# Shaping a nanobody against a YbjN domain-containing protein

Our target is a YbjN domain-containing protein from Cellulomonas.

Here is its sequence: MSTTDLRARVASFFEAREWVVEAAEDPSLMLLHTTDDEAQPWPVLVHVNDEPAGVRIFSVLPDDVPAEHRAAVVELLALINYGLLSGAVEIDLEDGEVRARTGIEIGEAELDDAAFDALLEAALITNLALMDTAWDALHDVAAGRSDAASAAAQIDF

And here is the starting nanobody, numbered sequentially along its chain: QVQLQESGGGLVQPGGSLRLSCAASGSISGALYVGWYRQAPGKQREQVATIIFSGSTNYADSVKGRFTISRDNAKNTVYLQMNSLKPEDTAVYYCNARYAYWDPSERHSWGQGTQVTVSS

Here is the predicted structure of the unmutated complex.
């Protein structure tokens, strides 16, 4: 299956659910938002990879963590991630960007449309819930208002 | 790479208002978010406000209720309306856009900054 075909399947999935799919500068990426979702104050990216075939969903924190608070955020992410069934929240230590990652690994599998959509929907729901659930803790630790352990204790997984 | 240019800074009295503009040399609709940052002498740069491509906004606690970020996609321009200015708002204000690239070194475009000075 080609990257063009997989990208088209992903775009169709989101458009059918009334998401707006916008082109990104990097053609392997798509920018996504709902037309009327004020409850989601963060950008969503989708990455489509051809070899091996897979789809990754990223909720991106629209605030880089200041250098002096990155170590505390690293601790917070370790506390969060250990308890997750799937996905991860990760930080790029070079610029302080935090993102939640989920996805599907397709590889050489042959998925009909129903199976593909079910897997991608599960990955999407998990991704959005992860960022929503972690949102306050991420901001509190990134701003230095809380230590990691206290912030993690407030998260209701 | 898209270039960003700030304008609209200047000297203003406490309680006054300024409107900053950030003009992009290309499309800003492909950025994950565009934001305003500021740096006072001897301080680290801090985020002031962001607007994501879908239109949602986020503000630093110190400016909530006083500053408003907006954009005009037709002009490829982002604005920061600053009201009820305080001496603590004195800083160089930078525009930043975060683009959808894998490589971290390509993610951000920064403007050169515009000075805002709030004093009596």
């Amino acid at each position: 299956m080609s990257t063009t075909d997989l990208r088209a399947r992903v775009a169709s999935f989101f458009e059918a659910r009334e998401w707006v799919v916008e082109a990104a500068e990097d053609p392997s990426l798509m920018l996504l938002h709902t037309t009327d979702d004020e409850a989601q104050p963060w950008p969503v990216l989708v990455h489509v990879n051809d070899e091996p075939a897979g789809v990754r969903i990223f909720s991106v924190l629209p605030d880089d963590v200041p250098a002096e608070h990155r170590a505390a955020v690293v601790e917070l992410l370790a506390l969060i991630n250990y308890g997750l069934l799937s996905g991860a929240v990760e930080i790029d230590l070079e610029d302080g960007e935090v993102r939640a990652r989920t996805g599907i690994e397709i590889g050489e599998a042959e998925l009909d449309d129903a199976a593909f959509d079910a897997l991608l929907e599960a990955a999407l729901i998990t991704n959005l819930a992860l960022m929503d659930t972690a949102w306050d803790a991420l901001h509190d630790v990134a701003a230095g208002r809380s230590d990691a352990a206290s912030a993690a204790a407030q998260i209701d997984f | 790479q898209v270039q960003l240019q700030e304008s609209g800074g200047g000297l203003v009295q406490p309680g006054g208002s300024l409107r900053l503009s950030c003009a992009a040399s290309g499309s800003i609709s492909g950025a994950l978010y565009v934001g305003w940052y500021r740096q006072a002498p001897g301080k680290q740069r801090e985020q002031v406000a962001t607007i994501i491509f879908s239109g949602s906004t986020n503000y630093a606690d110190s400016v909530k209720g006083r500053f408003t970020i907006s954009r005009d996609n037709a002009k490829n321009t982002v604005y920061l309306q600053m009201n009820s200015l305080k001496p603590e708002d004195t800083a160089v204000y930078y525009c930043n856009a975060r683009y959808a690239y894998w490589d971290p070194s390509e993610r951000h475009s920064w403007g050169q900054g515009t000075q805002v000075t709030v004093s009596s």

Every structure and effect we discuss comes from comparing computed predictions, and nothing is measured.

## Step 1

We begin with p.Tyr33Arg/p.Arg98His, and the binder's predicted hold on the target loosens. In CDR1, Arg33 still rests on target Pro62 and replaces tyrosine's hydrogen bond to target Asp64 with a salt bridge. In CDR3, His98 offers target Glu97 a hydrogen bond where arginine had a salt bridge. The binder's Leu32 also loses some packing. We cannot say which mutation is responsible, and we keep the starting sequence as the working design.

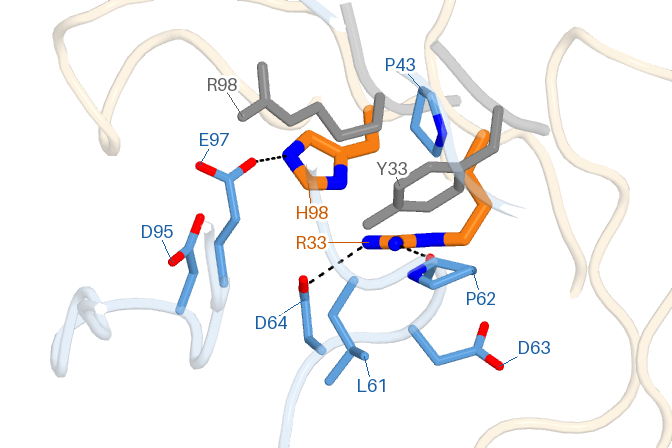
Here is p.Tyr33Arg/p.Arg98His near target Pro62, Asp64 and Glu97, with old side chains gray, new ones orange and target residues blue. These views use one predicted model apiece and draw its polar contacts as dashes; the text follows the consensus of the predictions, so the two can differ.

## Step 2

In the modelled complex, the p.Leu32Tyr variant binds more favorably than the working design. Leucine in this CDR1 position lies against target Leu31, Pro43, Leu45 and Val60. Tyrosine keeps Pro43 and Leu45 and adds a hydrogen bond to target Glu97. A ring tipped with a hydroxyl plausibly suits a greasy patch with an acid at its edge. Neighboring contacts shift too, with binder Arg98 gaining a salt bridge to target Asp64. We carry Tyr32 forward.

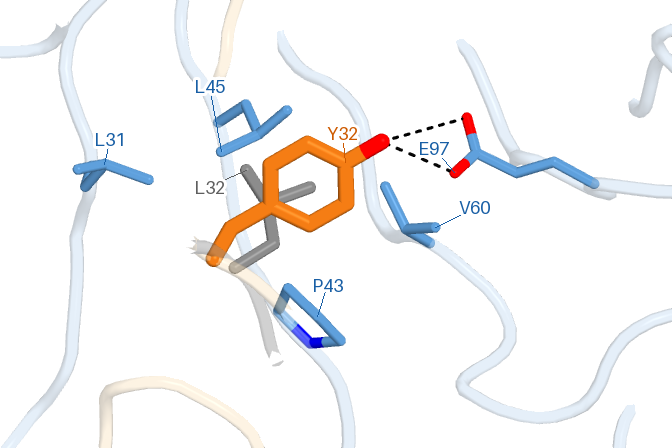
We see p.Leu32Tyr among target Leu31, Pro43, Leu45, Val60 and Glu97.

## Step 3

Next comes p.Tyr33Glu/p.Arg107Tyr, and the predicted verdict is a large loss. Beforehand, binder Tyr33 leans on target Pro62, and Arg107 in CDR3 forms salt bridges with target Asp92, Asp95 and Glu97. The variant cannot be placed reliably, so we have no new contacts to read. Removing a positive charge and adding a negative one probably suits this acidic surface poorly, though we cannot separate the two. We keep neither.

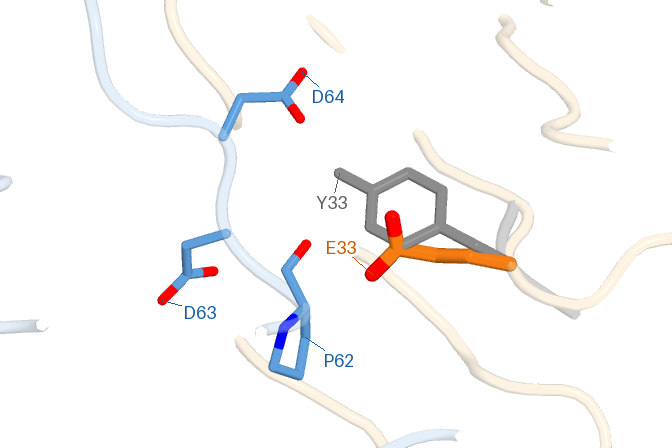
This view shows p.Tyr33Glu with target Pro62, Asp63 and Asp64.

## Step 4

Against the target, p.Phe53His/p.Tyr99Trp is predicted to outperform the working design. In CDR2, histidine preserves phenylalanine's packing on target Leu31, Leu32, His33 and Pro43, and adds a hydrogen bond to target Glu22. In CDR3, tryptophan lies against target Glu25, as tyrosine did. The new bond is a tempting explanation, but the larger ring at 99 could matter too. Both mutations join the working design.

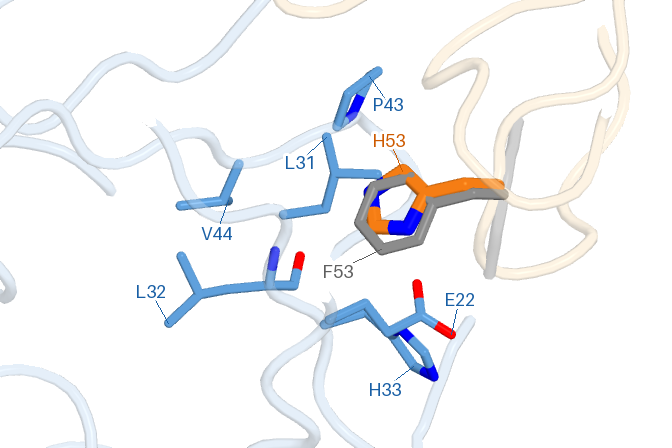
Here p.Phe53His appears with target Glu22, Leu31, Leu32, His33 and Pro43.

## Step 5

With p.Ser56Asp, the binder is expected to hold the target less firmly. Serine and aspartate both touch target Pro41 from CDR2, so lost packing does not explain it. A possible cause is the negative charge, brought near target Asp37 on an already acidic protein. Ser56 stays.

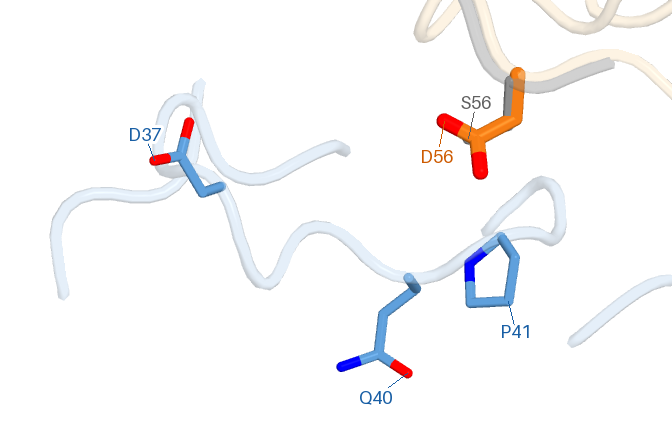
We see p.Ser56Asp beside target Asp37, Gln40 and Pro41.

## Step 6

With p.Tyr33Met introduced, the predicted affinity rises. By now, binder Tyr33 only grazes target Pro62 and Asp64, whereas methionine settles against Pro62. A flexible, nonpolar chain may fit the proline more comfortably than a rigid ring can. We carry Met33 forward.

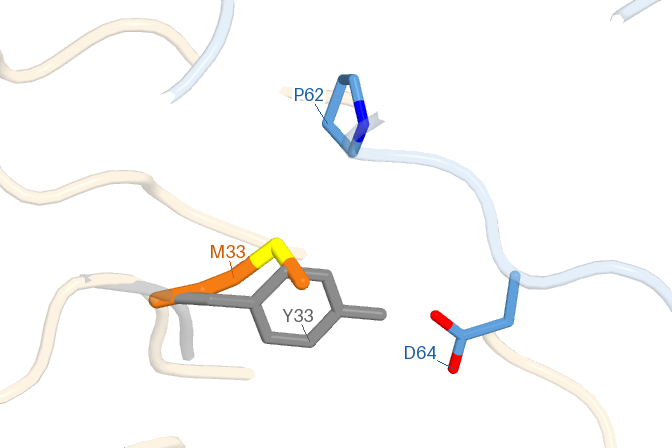
This is p.Tyr33Met next to target Pro62 and Asp64.

## Step 7

Now take p.Tyr32Leu/p.Trp99His, with which the modelled grip loosens. Binder Leu32 regains target Val60 but cannot make the hydrogen bond to target Glu97. Binder His99 keeps tryptophan's contact with target Glu25 and adds a hydrogen bond to it, while neighboring Ala100 trades packing for backbone hydrogen bonds. The result agrees with the preference for tyrosine in step 2, although His99 may contribute. We retain Tyr32 and Trp99.

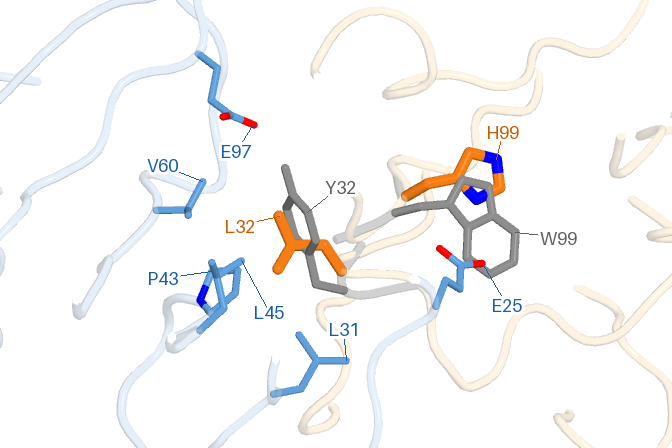
Here is p.Tyr32Leu/p.Trp99His with target Glu25, Pro43, Leu45, Val60 and Glu97.

## Step 8

In the computed complex, p.Ser56Arg binds about as favorably as the working design. Arginine keeps serine's contact with target Pro41 and reaches the backbone of target Ala39 with a hydrogen bond, to no clear benefit. So this position has room for a long side chain, which suggests that aspartate's problem was charge. We stay with serine.

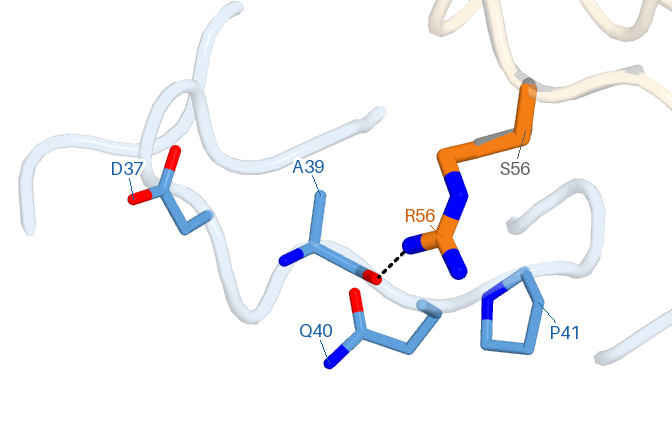
We see p.Ser56Arg near target Asp37, Ala39 and Pro41.

## Step 9

For p.Tyr32Arg/p.Arg98Gln, the computed verdict is a heavy loss. Binder Arg32 forms a salt bridge with target Glu97 and keeps target Pro43, but gives up tyrosine's packing on target Leu45. Binder Gln98 loses arginine's salt bridges to target Asp64 and Glu97, and merely brushes the Pro62 loop. The framework's Tyr37 and Gln47 lose hydrogen bonds to that loop as well. One new salt bridge apparently cannot make up for all this, and we discard the pair.

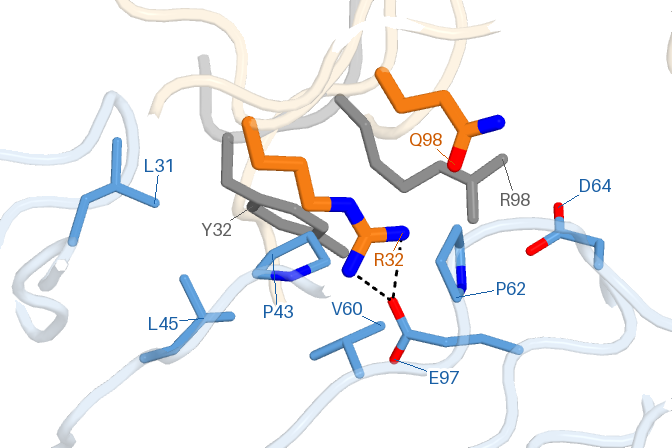
This view shows p.Tyr32Arg/p.Arg98Gln with target Pro43, Leu45, Pro62, Asp64 and Glu97.

## Step 10

The p.Met33Phe variant performs worse than the working design in the prediction. Notice that phenylalanine touches more of the target, adding Pro43 and Val60 to methionine's Pro62. Meanwhile, packing on target Glu97 passes from binder Arg107 to Tyr32. The contacts give no clear explanation, but methionine has now outranked two aromatic residues here, so flexibility may matter. Met33 stays.

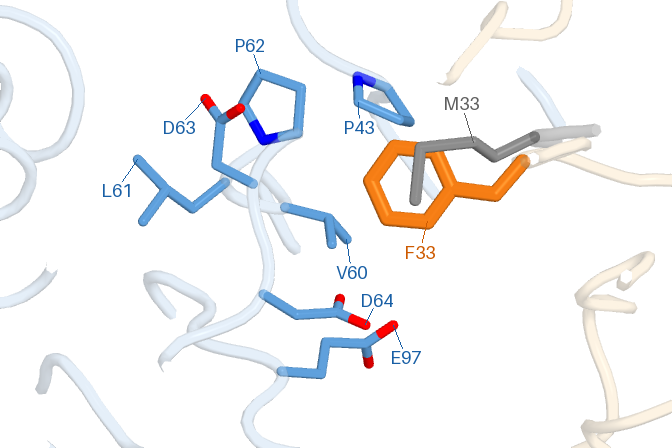
Here is p.Met33Phe among target Pro43, Val60, Pro62 and Glu97.

## Step 11

With p.Tyr101Val/p.Trp102Leu, the binder is predicted to hold on about as firmly. In CDR3, Tyr101 lies against target Glu25 and Asp26, while valine only skims target Leu29. Binder Trp102 contacts target His47, Arg56 and Phe58, and its backbone bonds to Asp26. Leucine loses that bond and nestles against target Asp26, Leu29 and His47. These large rings seem replaceable, but with no gain the working design stands.

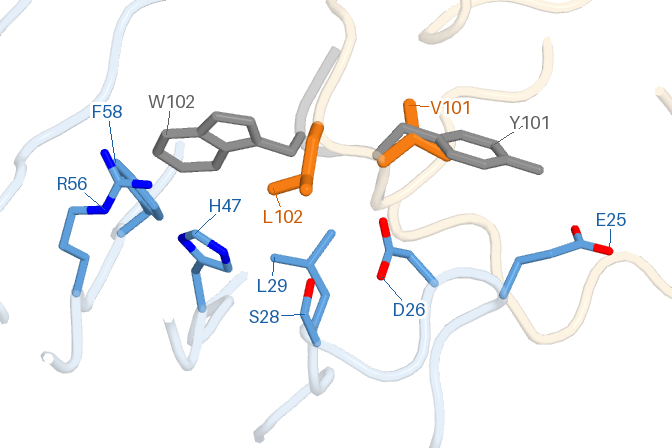
We see p.Tyr101Val/p.Trp102Leu with target Glu25, Asp26, Leu29, His47, Arg56 and Phe58.

## Step 12

Introduce p.Ile52Pro, and the expected affinity falls. From CDR2, isoleucine covers target Pro41, Trp42 and Pro43, whereas proline reaches only Pro43. The lost nonpolar contact is a likely cause, and proline may also constrain the binder's backbone awkwardly. We keep Ile52.

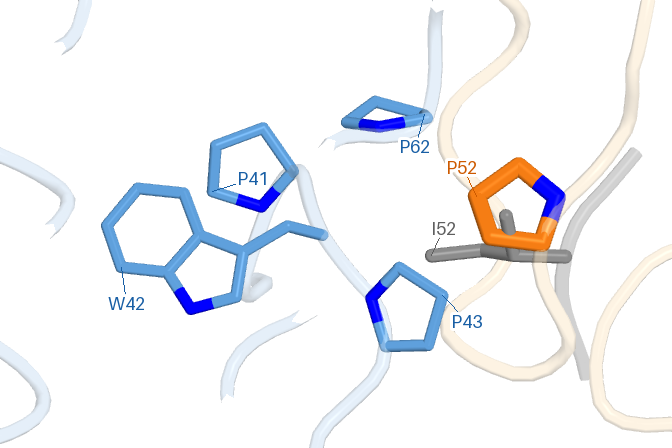
This is p.Ile52Pro facing target Pro41, Trp42 and Pro43.

## Step 13

With p.Asn58Ser, the predicted hold is essentially unchanged. Both side chains hydrogen-bond from CDR2 to target Asp63, so the shorter one seems able to do the same job. Asn58 remains in the working design.

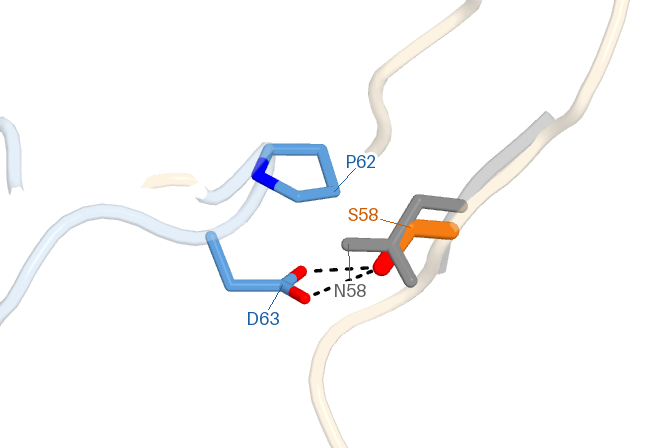
Here is p.Asn58Ser beside target Pro62 and Asp63.

## Step 14

In the model, p.Asn58His binds about as well as the working design. Histidine gives up the bond to target Asp63, bonds to the backbone of target Pro41, and lies against target Pro41, Pro62 and Trp135. This looks like an even trade, and we leave asparagine in place.

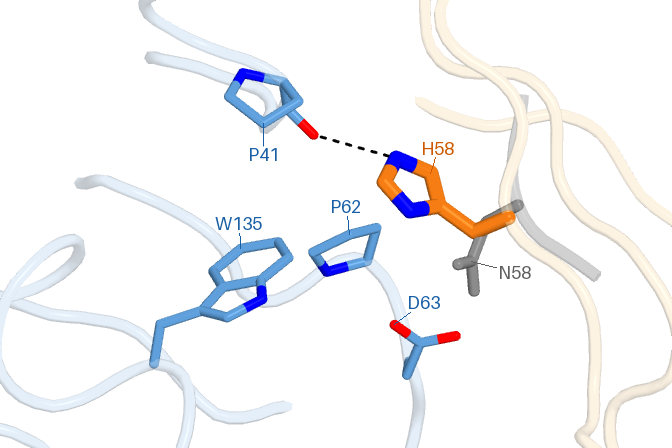
We see p.Asn58His among target Pro41, Pro62, Asp63 and Trp135.

## Step 15

For p.Ser56Ala/p.Asn58Ser, the predicted verdict is neutral. Binder Ala56 touches target Pro41 as serine did, and binder Ser58 preserves the bond to target Asp63. Since Ser58 alone made little difference, the hydroxyl at 56 appears dispensable. We adopt neither mutation.

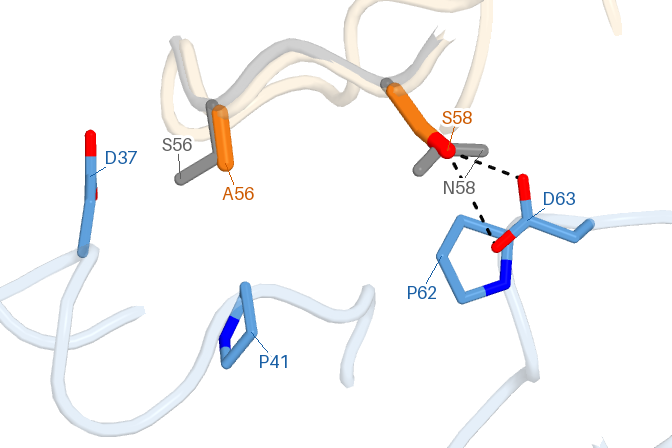
This view shows p.Ser56Ala/p.Asn58Ser with target Pro41 and Asp63.

## Step 16

On its own, p.Trp102Leu is predicted to perform on par with the working design. Leucine keeps target His47 and picks up target Leu29, while losing tryptophan's contacts with target Arg56 and Phe58 and the backbone bond to target Asp26. As in step 11, a smaller hydrophobic side chain seems sufficient. Trp102 stays.

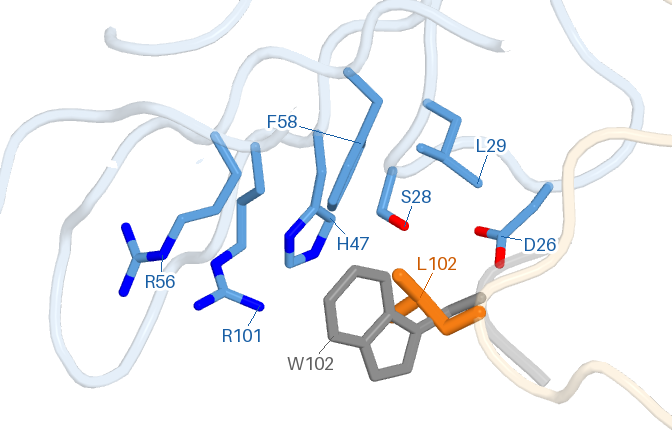
Here is p.Trp102Leu with target Asp26, Leu29, His47, Arg56 and Phe58.

## What this target wants

Our best design is the one reached in step 6. It carries p.Leu32Tyr/p.Tyr33Met/p.Phe53His/p.Tyr99Trp, and it is predicted to bind far better than the start, with a confidently modelled interface.

Here is its sequence: QVQLQESGGGLVQPGGSLRLSCAASGSISGAYMVGWYRQAPGKQREQVATIIHSGSTNYADSVKGRFTISRDNAKNTVYLQMNSLKPEDTAVYYCNARWAYWDPSERHSWGQGTQVTVSS

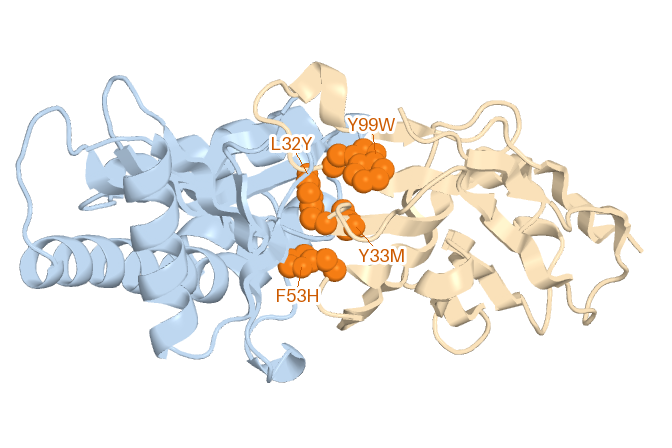
This is the whole final complex, with the target pale blue, the binder pale orange and the side chains that differ from the start as orange spheres.

So what do the predictions favor? They favor covering the nonpolar patch around target Pro43 while offering hydrogen bonds to the acids at its rim. On the binder, that means tyrosine at 32 reaching target Glu97, flexible methionine at 33 against target Pro62, and isoleucine at 52 along target Pro41 to Pro43. His53, bonded to target Glu22, and Trp99, against target Glu25, are favored as a pair.

They also favor keeping binder Arg98 and Arg107, which bridge to target Asp64, Asp92, Asp95 and Glu97. Every variant lacking either arginine fares worse, though each carries a second mutation. The framework's Tyr37 and Gln47 add hydrogen bonds to the target's Pro62 to Asp64 loop.

There is more freedom at binder position 58, which accepts asparagine, serine or histidine, and at 56, which accepts serine, alanine or arginine. Leucine serves at 102, with or without valine at 101. The predictions argue against aspartate at 56, proline at 52, aromatic rings at 33 and, less certainly, charged residues at 32 or 33. Extra contacts alone do not earn a better prediction on this surface.